# Mutating a minibinder against Dscam2

The surface covered by this binder consists mostly of β-strands, with a few adjoining loops, and mixes hydrophobic side chains with polar and charged ones. It belongs to Dscam2, a Down syndrome cell adhesion molecule-like protein from the house dust mite Dermatophagoides farinae.

Target sequence, possibly a single domain: MRRFAVCCLKISSIKSSPQSINANVQQQKRGPEFLIEPPGIITFINDTGTVITCSARGQPSPKIYWIYATIATENGIGGGSMMNHLIPVDGLQQIRHDSLASQLIYLPFKSNQYRQDVHSIRIRCIATNQFGSIQSHDIQIRACK

Starting minibinder, 63 residues: MSEYQRKAMLLNKFYDYLEDNGFPVDDIAAAMQDVVRHGTAEELLKLGPEEMRKVVKEIKKNQ

All structures and binding effects here are predicted by computation, and none is an experimental result. Each variant is made from, and compared with, the best design so far, called the parent. Mutations always refer to the binder.

## Variant 1: p.Glu19Gln

Glu19 sits on the binder's first helix. Its contacts are unknown, because the starting design cannot be placed reliably on the target. In the p.Glu19Gln variant, predicted binding is stronger than in the parent.

Gln19 hydrogen-bonds to the backbone of target His97. Removing a negative charge near target Asp98 may also relieve repulsion. The mutation is carried forward.

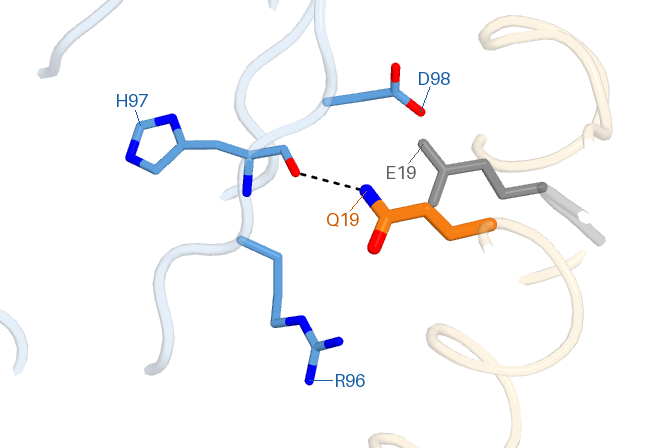
The p.Glu19Gln site, with the old side chain gray, the new one orange, and target Arg96, His97 and Asp98 blue. The close-ups each come from a single predicted structure, whose polar contacts are dashed; the text follows the consensus of the predictions, so the two can differ.

## Variant 2: p.Leu11Gly

Binder Leu11, on helix 1, only grazes target Leu107. With p.Leu11Gly, the design is predicted to be a looser binder than the parent.

No reliable binding mode emerges. Glycine removes hydrophobic surface and tends to destabilize helices, and either effect could be responsible. Leu11 stays.

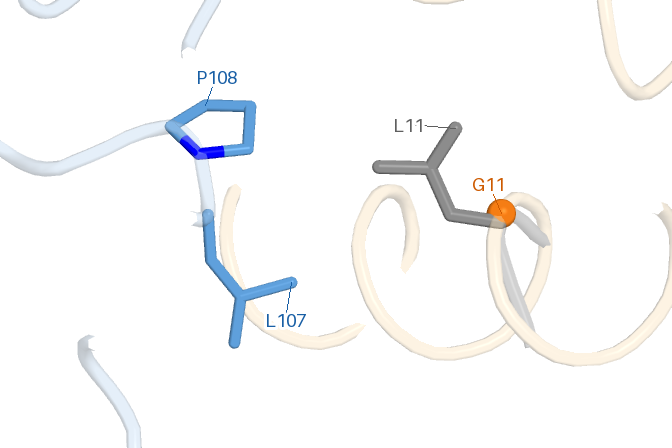
The p.Leu11Gly variant laid onto the parent's pose, near target Leu107 and Pro108.

## Variant 3: p.Ala8Tyr

Binder Ala8, also on helix 1, rests its methyl group against target Leu107. Following p.Ala8Tyr, the modelled complex is far more stable.

Tyr8 lies against target Gly91, Gln93, Ile105 and Leu107, and hydrogen-bonds to the backbone of Gly91, Leu92, Gln93 and Ile105. The binder shifts: its Tyr4 meets target Asp90 and Leu107, and its Lys7 trades target Pro108 for Leu107. The ring probably fills space that alanine leaves empty. This variant becomes the parent.

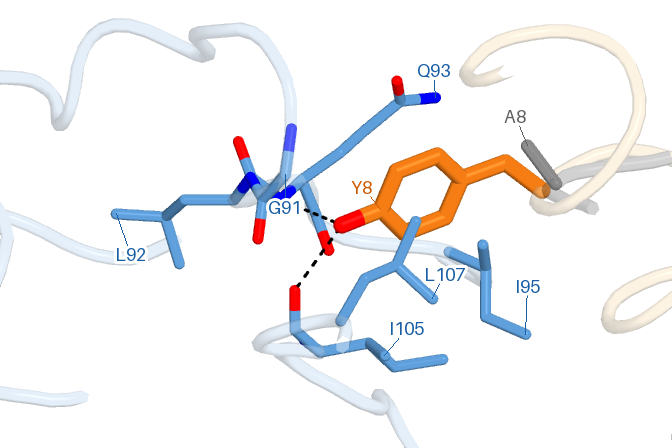
The p.Ala8Tyr site, with the old binder laid onto the new pose, near target Gly91, Gln93, Ile105 and Leu107.

## Variant 4: p.Asn12Tyr

One helical turn along, binder Asn12 brushes target Ile95 and Arg96. The computed verdict on p.Asn12Tyr is a severely impaired binder.

The variant has no dependable placement, so its contacts cannot explain the loss. One possibility is that a bulky ring does not fit here. The parent keeps Asn12.

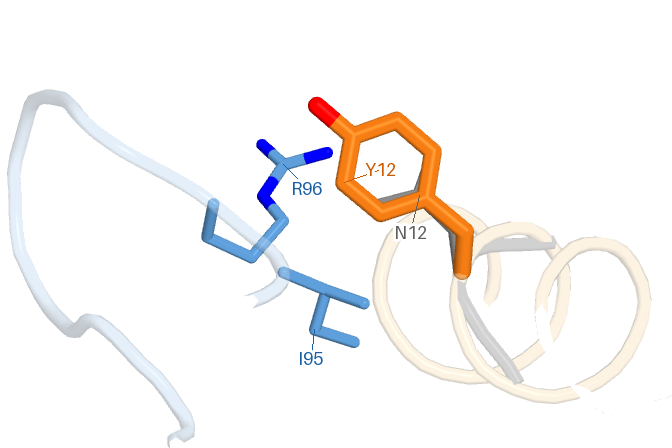
The p.Asn12Tyr variant overlaid on the parent's pose, beside target Ile95 and Arg96.

## Variant 5: p.Val25Thr

On the binder's second helix, Val25 contacts target Ile36. The predicted effect of p.Val25Thr on binding is roughly neutral.

Threonine, similar in shape but more polar, makes no lasting target contact. Binder Ala29 also loses its contact with target Thr53, and binder Gln33 its hydrogen bond to target Thr50. These interactions seem to contribute little in this parent, which is retained.

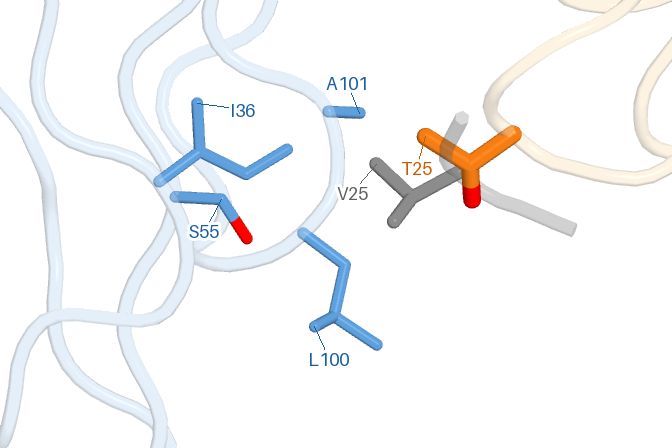
The p.Val25Thr site with target Ile36, Ser55, Leu100 and Ala101.

## Variant 6: p.Ala29Met and p.Met32Trp

Both positions lie on helix 2, where binder Ala29 touches target Thr53 and binder Met32 lies against target Val51 and Gln103. In the double variant, predicted binding is far weaker than in the parent.

No convincing complex is found. Enlarging two side chains that already meet the target's strands may push the helix away, although the loss cannot be assigned to either alone. Neither is kept.

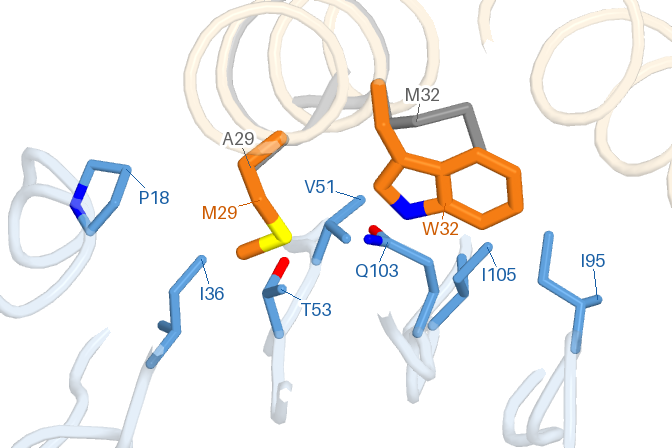
The p.Ala29Met and p.Met32Trp variant laid onto the parent's pose, near target Val51, Thr53, Gln103 and Ile105.

## Variant 7: p.Val25Ala

This mutation shortens binder Val25, the helix 2 residue touching target Ile36. The resulting design is predicted to bind about as tightly as the parent.

Like threonine, alanine holds no steady contact, and the same neighbouring interactions with target Thr53 and Thr50 disappear. Valine's packing again appears dispensable, but the mutation offers no gain and is dropped.

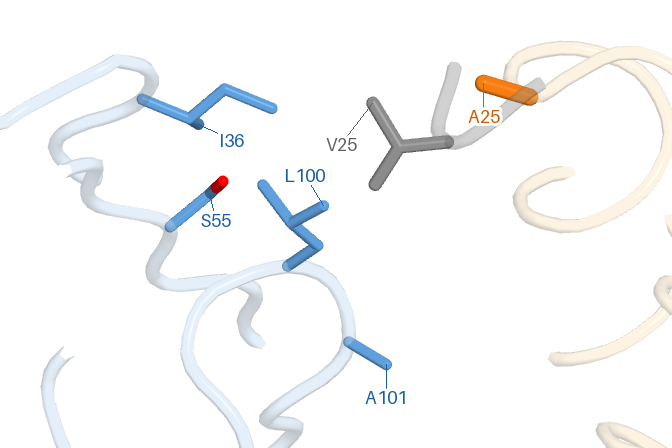
The p.Val25Ala site with target Ile36, Ser55, Leu100 and Ala101.

## Variant 8: p.Gln63Arg

Gln63 ends the binder in a loop and has no persistent contact with the target. Following p.Gln63Arg, the modelled complex is about equally stable.

Arginine finds no steady partner either, which probably explains why the added charge matters so little. The parent is unchanged.

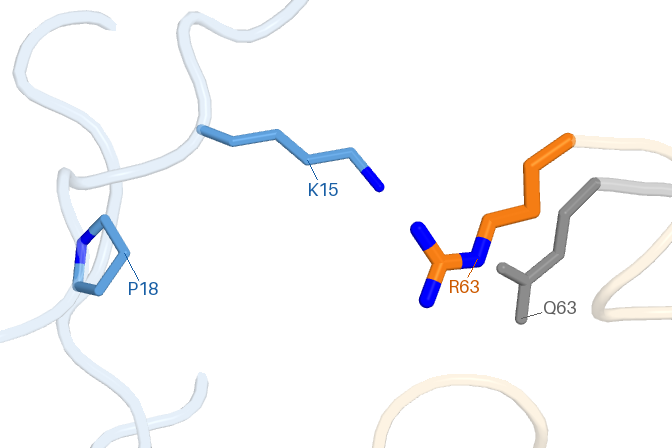
The p.Gln63Arg site with target Lys15 and Pro18.

## Variant 9: p.Tyr8His

Binder Tyr8 reaches from helix 1 to target Gly91, Gln93, Ile105 and Leu107, and hydrogen-bonds to the nearby backbone. For p.Tyr8His, the prediction is an impaired binder.

His8 gives up those interactions and touches target Gln94 instead. Binder Lys7 leaves target Leu107, binder Gln19 switches its hydrogen bond from target Arg96 to Asp98, and binder Tyr15 also engages Asp98. The smaller, more polar ring is probably a poor cover for the hydrophobic target pair Ile105 and Leu107. Tyr8 stays.

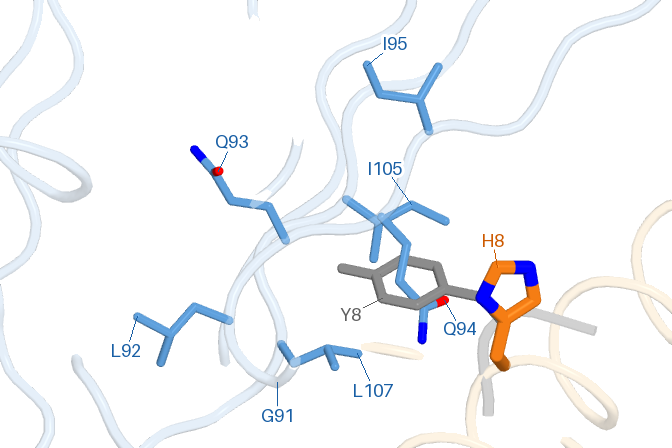
The p.Tyr8His site with target Gly91 through Ile95, Ile105 and Leu107.

## Variant 10: p.Val25Ile

Here binder Val25, which contacts target Ile36 from helix 2, grows by one carbon. Judged against the parent, the predicted effect of p.Val25Ile is an improvement.

Ile25 keeps that contact and also reaches target Ala101, while binder Gln19 loses its hydrogen bond to target Arg96. Since alanine, threonine and valine fare alike, the benefit likely requires a side chain long enough to span both hydrophobic partners. Ile25 is carried forward.

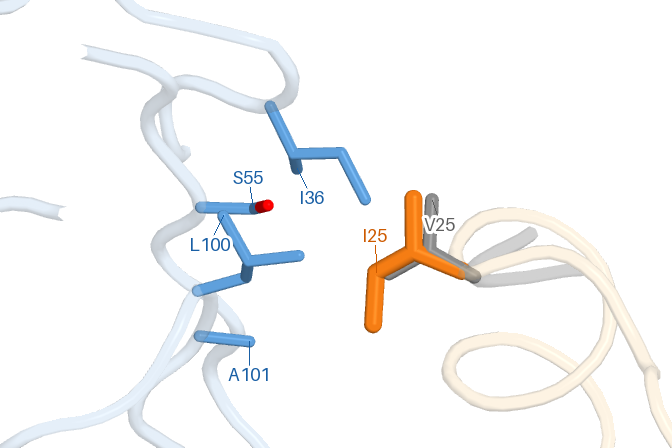
The p.Val25Ile site with target Ile36, Ser55, Leu100 and Ala101.

## Variant 11: p.Lys7Leu and p.Asp16Glu

On helix 1, binder Lys7 leans on target Leu107, and binder Asp16 forms a salt bridge with target Arg96. With both mutations, binding is expected to be far weaker than in the parent.

The binder can no longer be positioned with confidence. Glutamate keeps the charge, but its extra length may spoil the salt bridge, while branched leucine may not fit where flexible lysine does. The two effects cannot be separated, and both mutations are discarded.

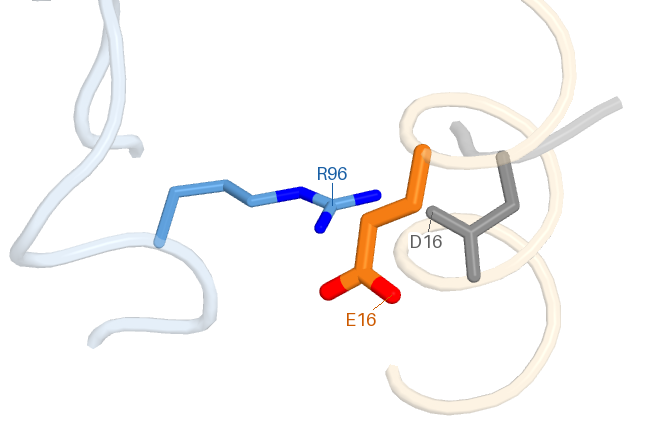
The p.Asp16Glu site beside target Arg96, with the variant laid onto the parent's pose.

## Variant 12: p.Tyr15Val

Binder Tyr15, on helix 1, lies across target Ile95, Arg96 and Gln103. The p.Tyr15Val design is predicted to bind more loosely than the parent.

Of those partners, Val15 retains only Arg96. Binder Tyr8 stops packing against target Gly91, though binder Tyr4 gains a hydrogen bond to target Gln113. Valine is probably too short to cover the same surface, and it is also less suited to a helix. Tyr15 stays.

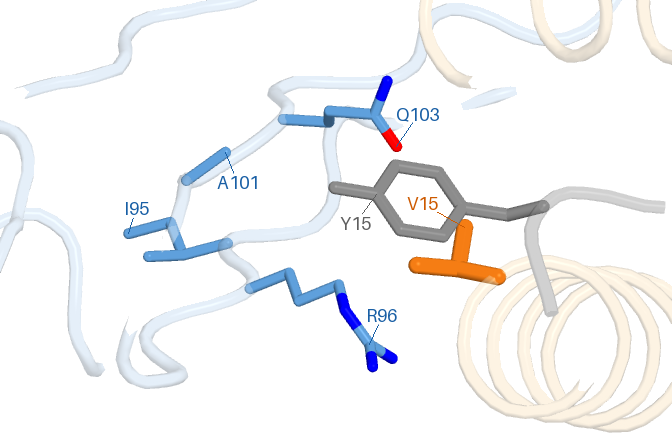
The p.Tyr15Val site with target Ile95, Arg96, Ala101 and Gln103.

## Variant 13: p.Tyr8Phe and p.Val36Ile

On helix 1, binder Tyr8 contacts target Gly91, Gln93, Ile95, Ile105 and Leu107 and bonds to the target backbone. On helix 2, binder Val36 covers target Gly49, Thr50 and Val51. Following both mutations, the modelled complex is far less stable.

Phe8 touches target Gln93, Gln94, Ile105 and Leu107 without the backbone hydrogen bonds. Binder Ile36 loses target Gly49, and binder Leu11 loses target Ile105. New hydrogen bonds to target Arg96 and Asp98 apparently do not compensate. This variant alone cannot show which mutation is responsible, and neither is kept.

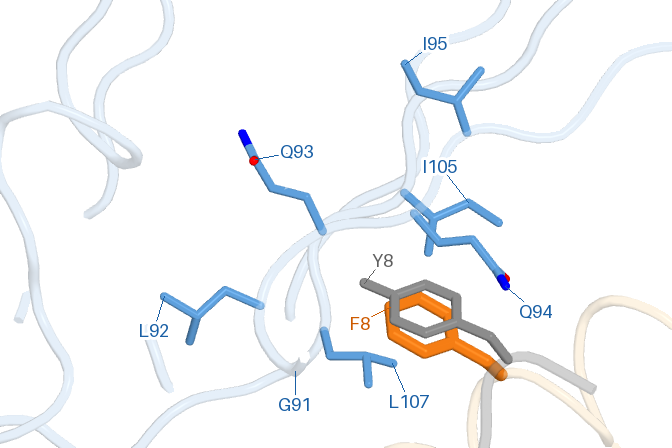
The p.Tyr8Phe site in the double variant, with target Gly91 through Ile95, Ile105 and Leu107.

## Variant 14: p.Tyr4Arg and p.Ile28Leu

Binder Tyr4, on helix 1, contacts target Asp90, Gly91 and Leu107, while binder Ile28, on helix 2, just reaches target Gln103. The computed verdict on the pair is a roughly equivalent binder.

Arg4 still meets target Gly91 and Leu107 and hydrogen-bonds to the backbone of Gly91 and Pro108. Leu28 remains marginal. Binder Tyr8 loses its bonds to target Gly91 and Leu92, while binder Asn12 and Tyr15 gain bonds to target Arg96 and Asp98, respectively. Gains and losses may cancel, and the parent is retained.

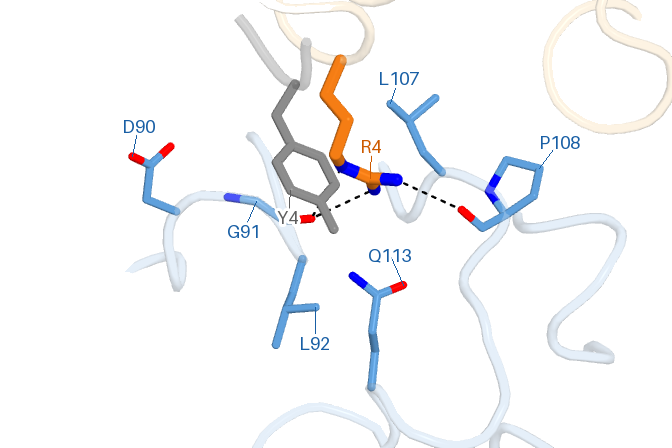
The p.Tyr4Arg site with target Asp90, Gly91, Leu107 and Pro108.

## Variant 15: p.Tyr8Phe

This mutation removes only the hydroxyl of binder Tyr8, a residue that bonds to the backbone of target Gly91, Leu92, Gln93 and Ile105. Its predicted effect on binding is about neutral.

Phe8 loses those bonds but lies against target Gln93, Gln94, Ile105 and Leu107. The large ring therefore seems to matter more than the hydroxyl, although new hydrogen bonds from binder Tyr4, Asn12 and Tyr15 may compensate. The comparison also implicates p.Val36Ile in the loss in variant 13, at least alongside Phe8. The parent keeps Tyr8.

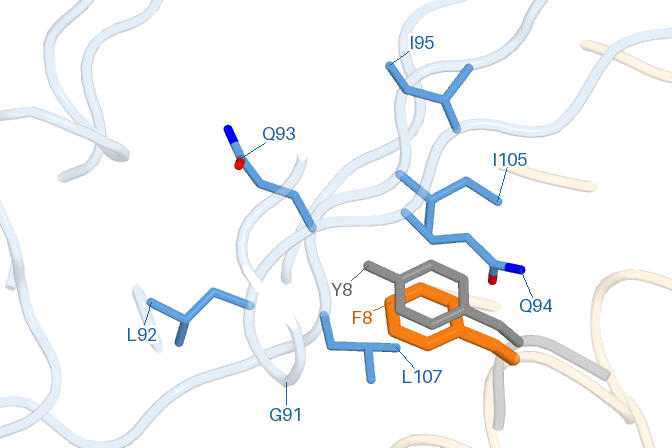
The p.Tyr8Phe site with target Gly91 through Ile95, Ile105 and Leu107.

## Variant 16: p.Asn12Asp and p.Gln33Glu

Binder Asn12, on helix 1, lightly touches target Ile95 and Arg96. Binder Gln33, on helix 2, hydrogen-bonds to target Thr50 and the backbone of Val51. With both amides turned into acids, predicted binding is stronger than in the parent.

Asp12 forms a salt bridge with target Arg96, whereas Glu33 merely brushes its former partners. Binder Tyr15 engages target Asp98, and binder Tyr8 exchanges target Gly91 and Leu92 for Gln94. The salt bridge is a plausible source of the gain, but neither mutation is tested alone. Both are kept.

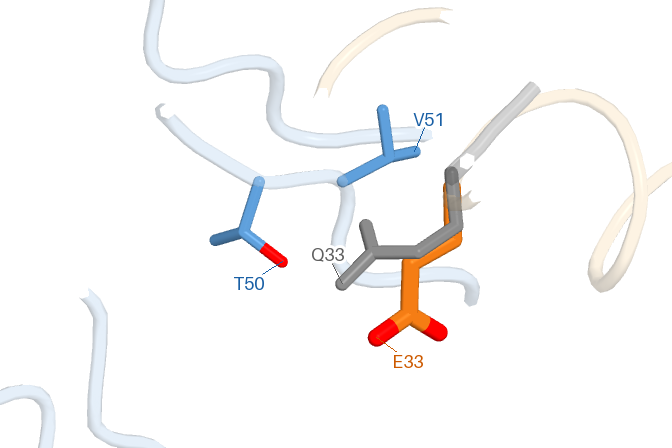
The p.Gln33Glu site with target Thr50 and Val51.

## What the predictions favor

The best design is variant 16, which carries p.Ala8Tyr, p.Asn12Asp, p.Glu19Gln, p.Val25Ile and p.Gln33Glu. It is predicted to bind far better than the starting design, through a confidently modelled interface.

Final sequence: MSEYQRKYMLLDKFYDYLQDNGFPIDDIAAAMEDVVRHGTAEELLKLGPEEMRKVVKEIKKNQ

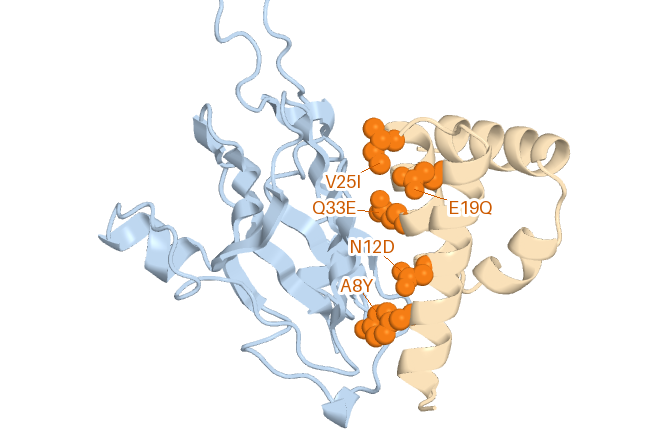
The final complex, with the target pale blue, the binder pale orange, and side chains that differ from the start as orange spheres.

On helix 1, the predictions favor tyrosine or phenylalanine at position 8, covering target Ile105 and Leu107 with support from binder Tyr4, Lys7 and Leu11. They also favor tyrosine over valine at 15, and glutamine over glutamate at 19, near target Asp98. Aspartates at 12 and 16 pair with target Arg96, though neither contribution is isolated.

On helix 2, they favor isoleucine at 25, which in the final model reaches target Ile36, Leu100 and Ala101. Binder Ala29, Met32 and Val36 cover target Gly49, Thr50, Val51 and Thr53 and appear best left at their present size. Binder Arg37, never varied, adds hydrogen bonds to target Thr50 and the backbone of Thr43.

The predictions argue against alanine or histidine at binder position 8, glycine at 11 and tyrosine at 12. They also disfavor enlarging 29 and 32 together, combining Leu7 with Glu16, and probably placing isoleucine at 36.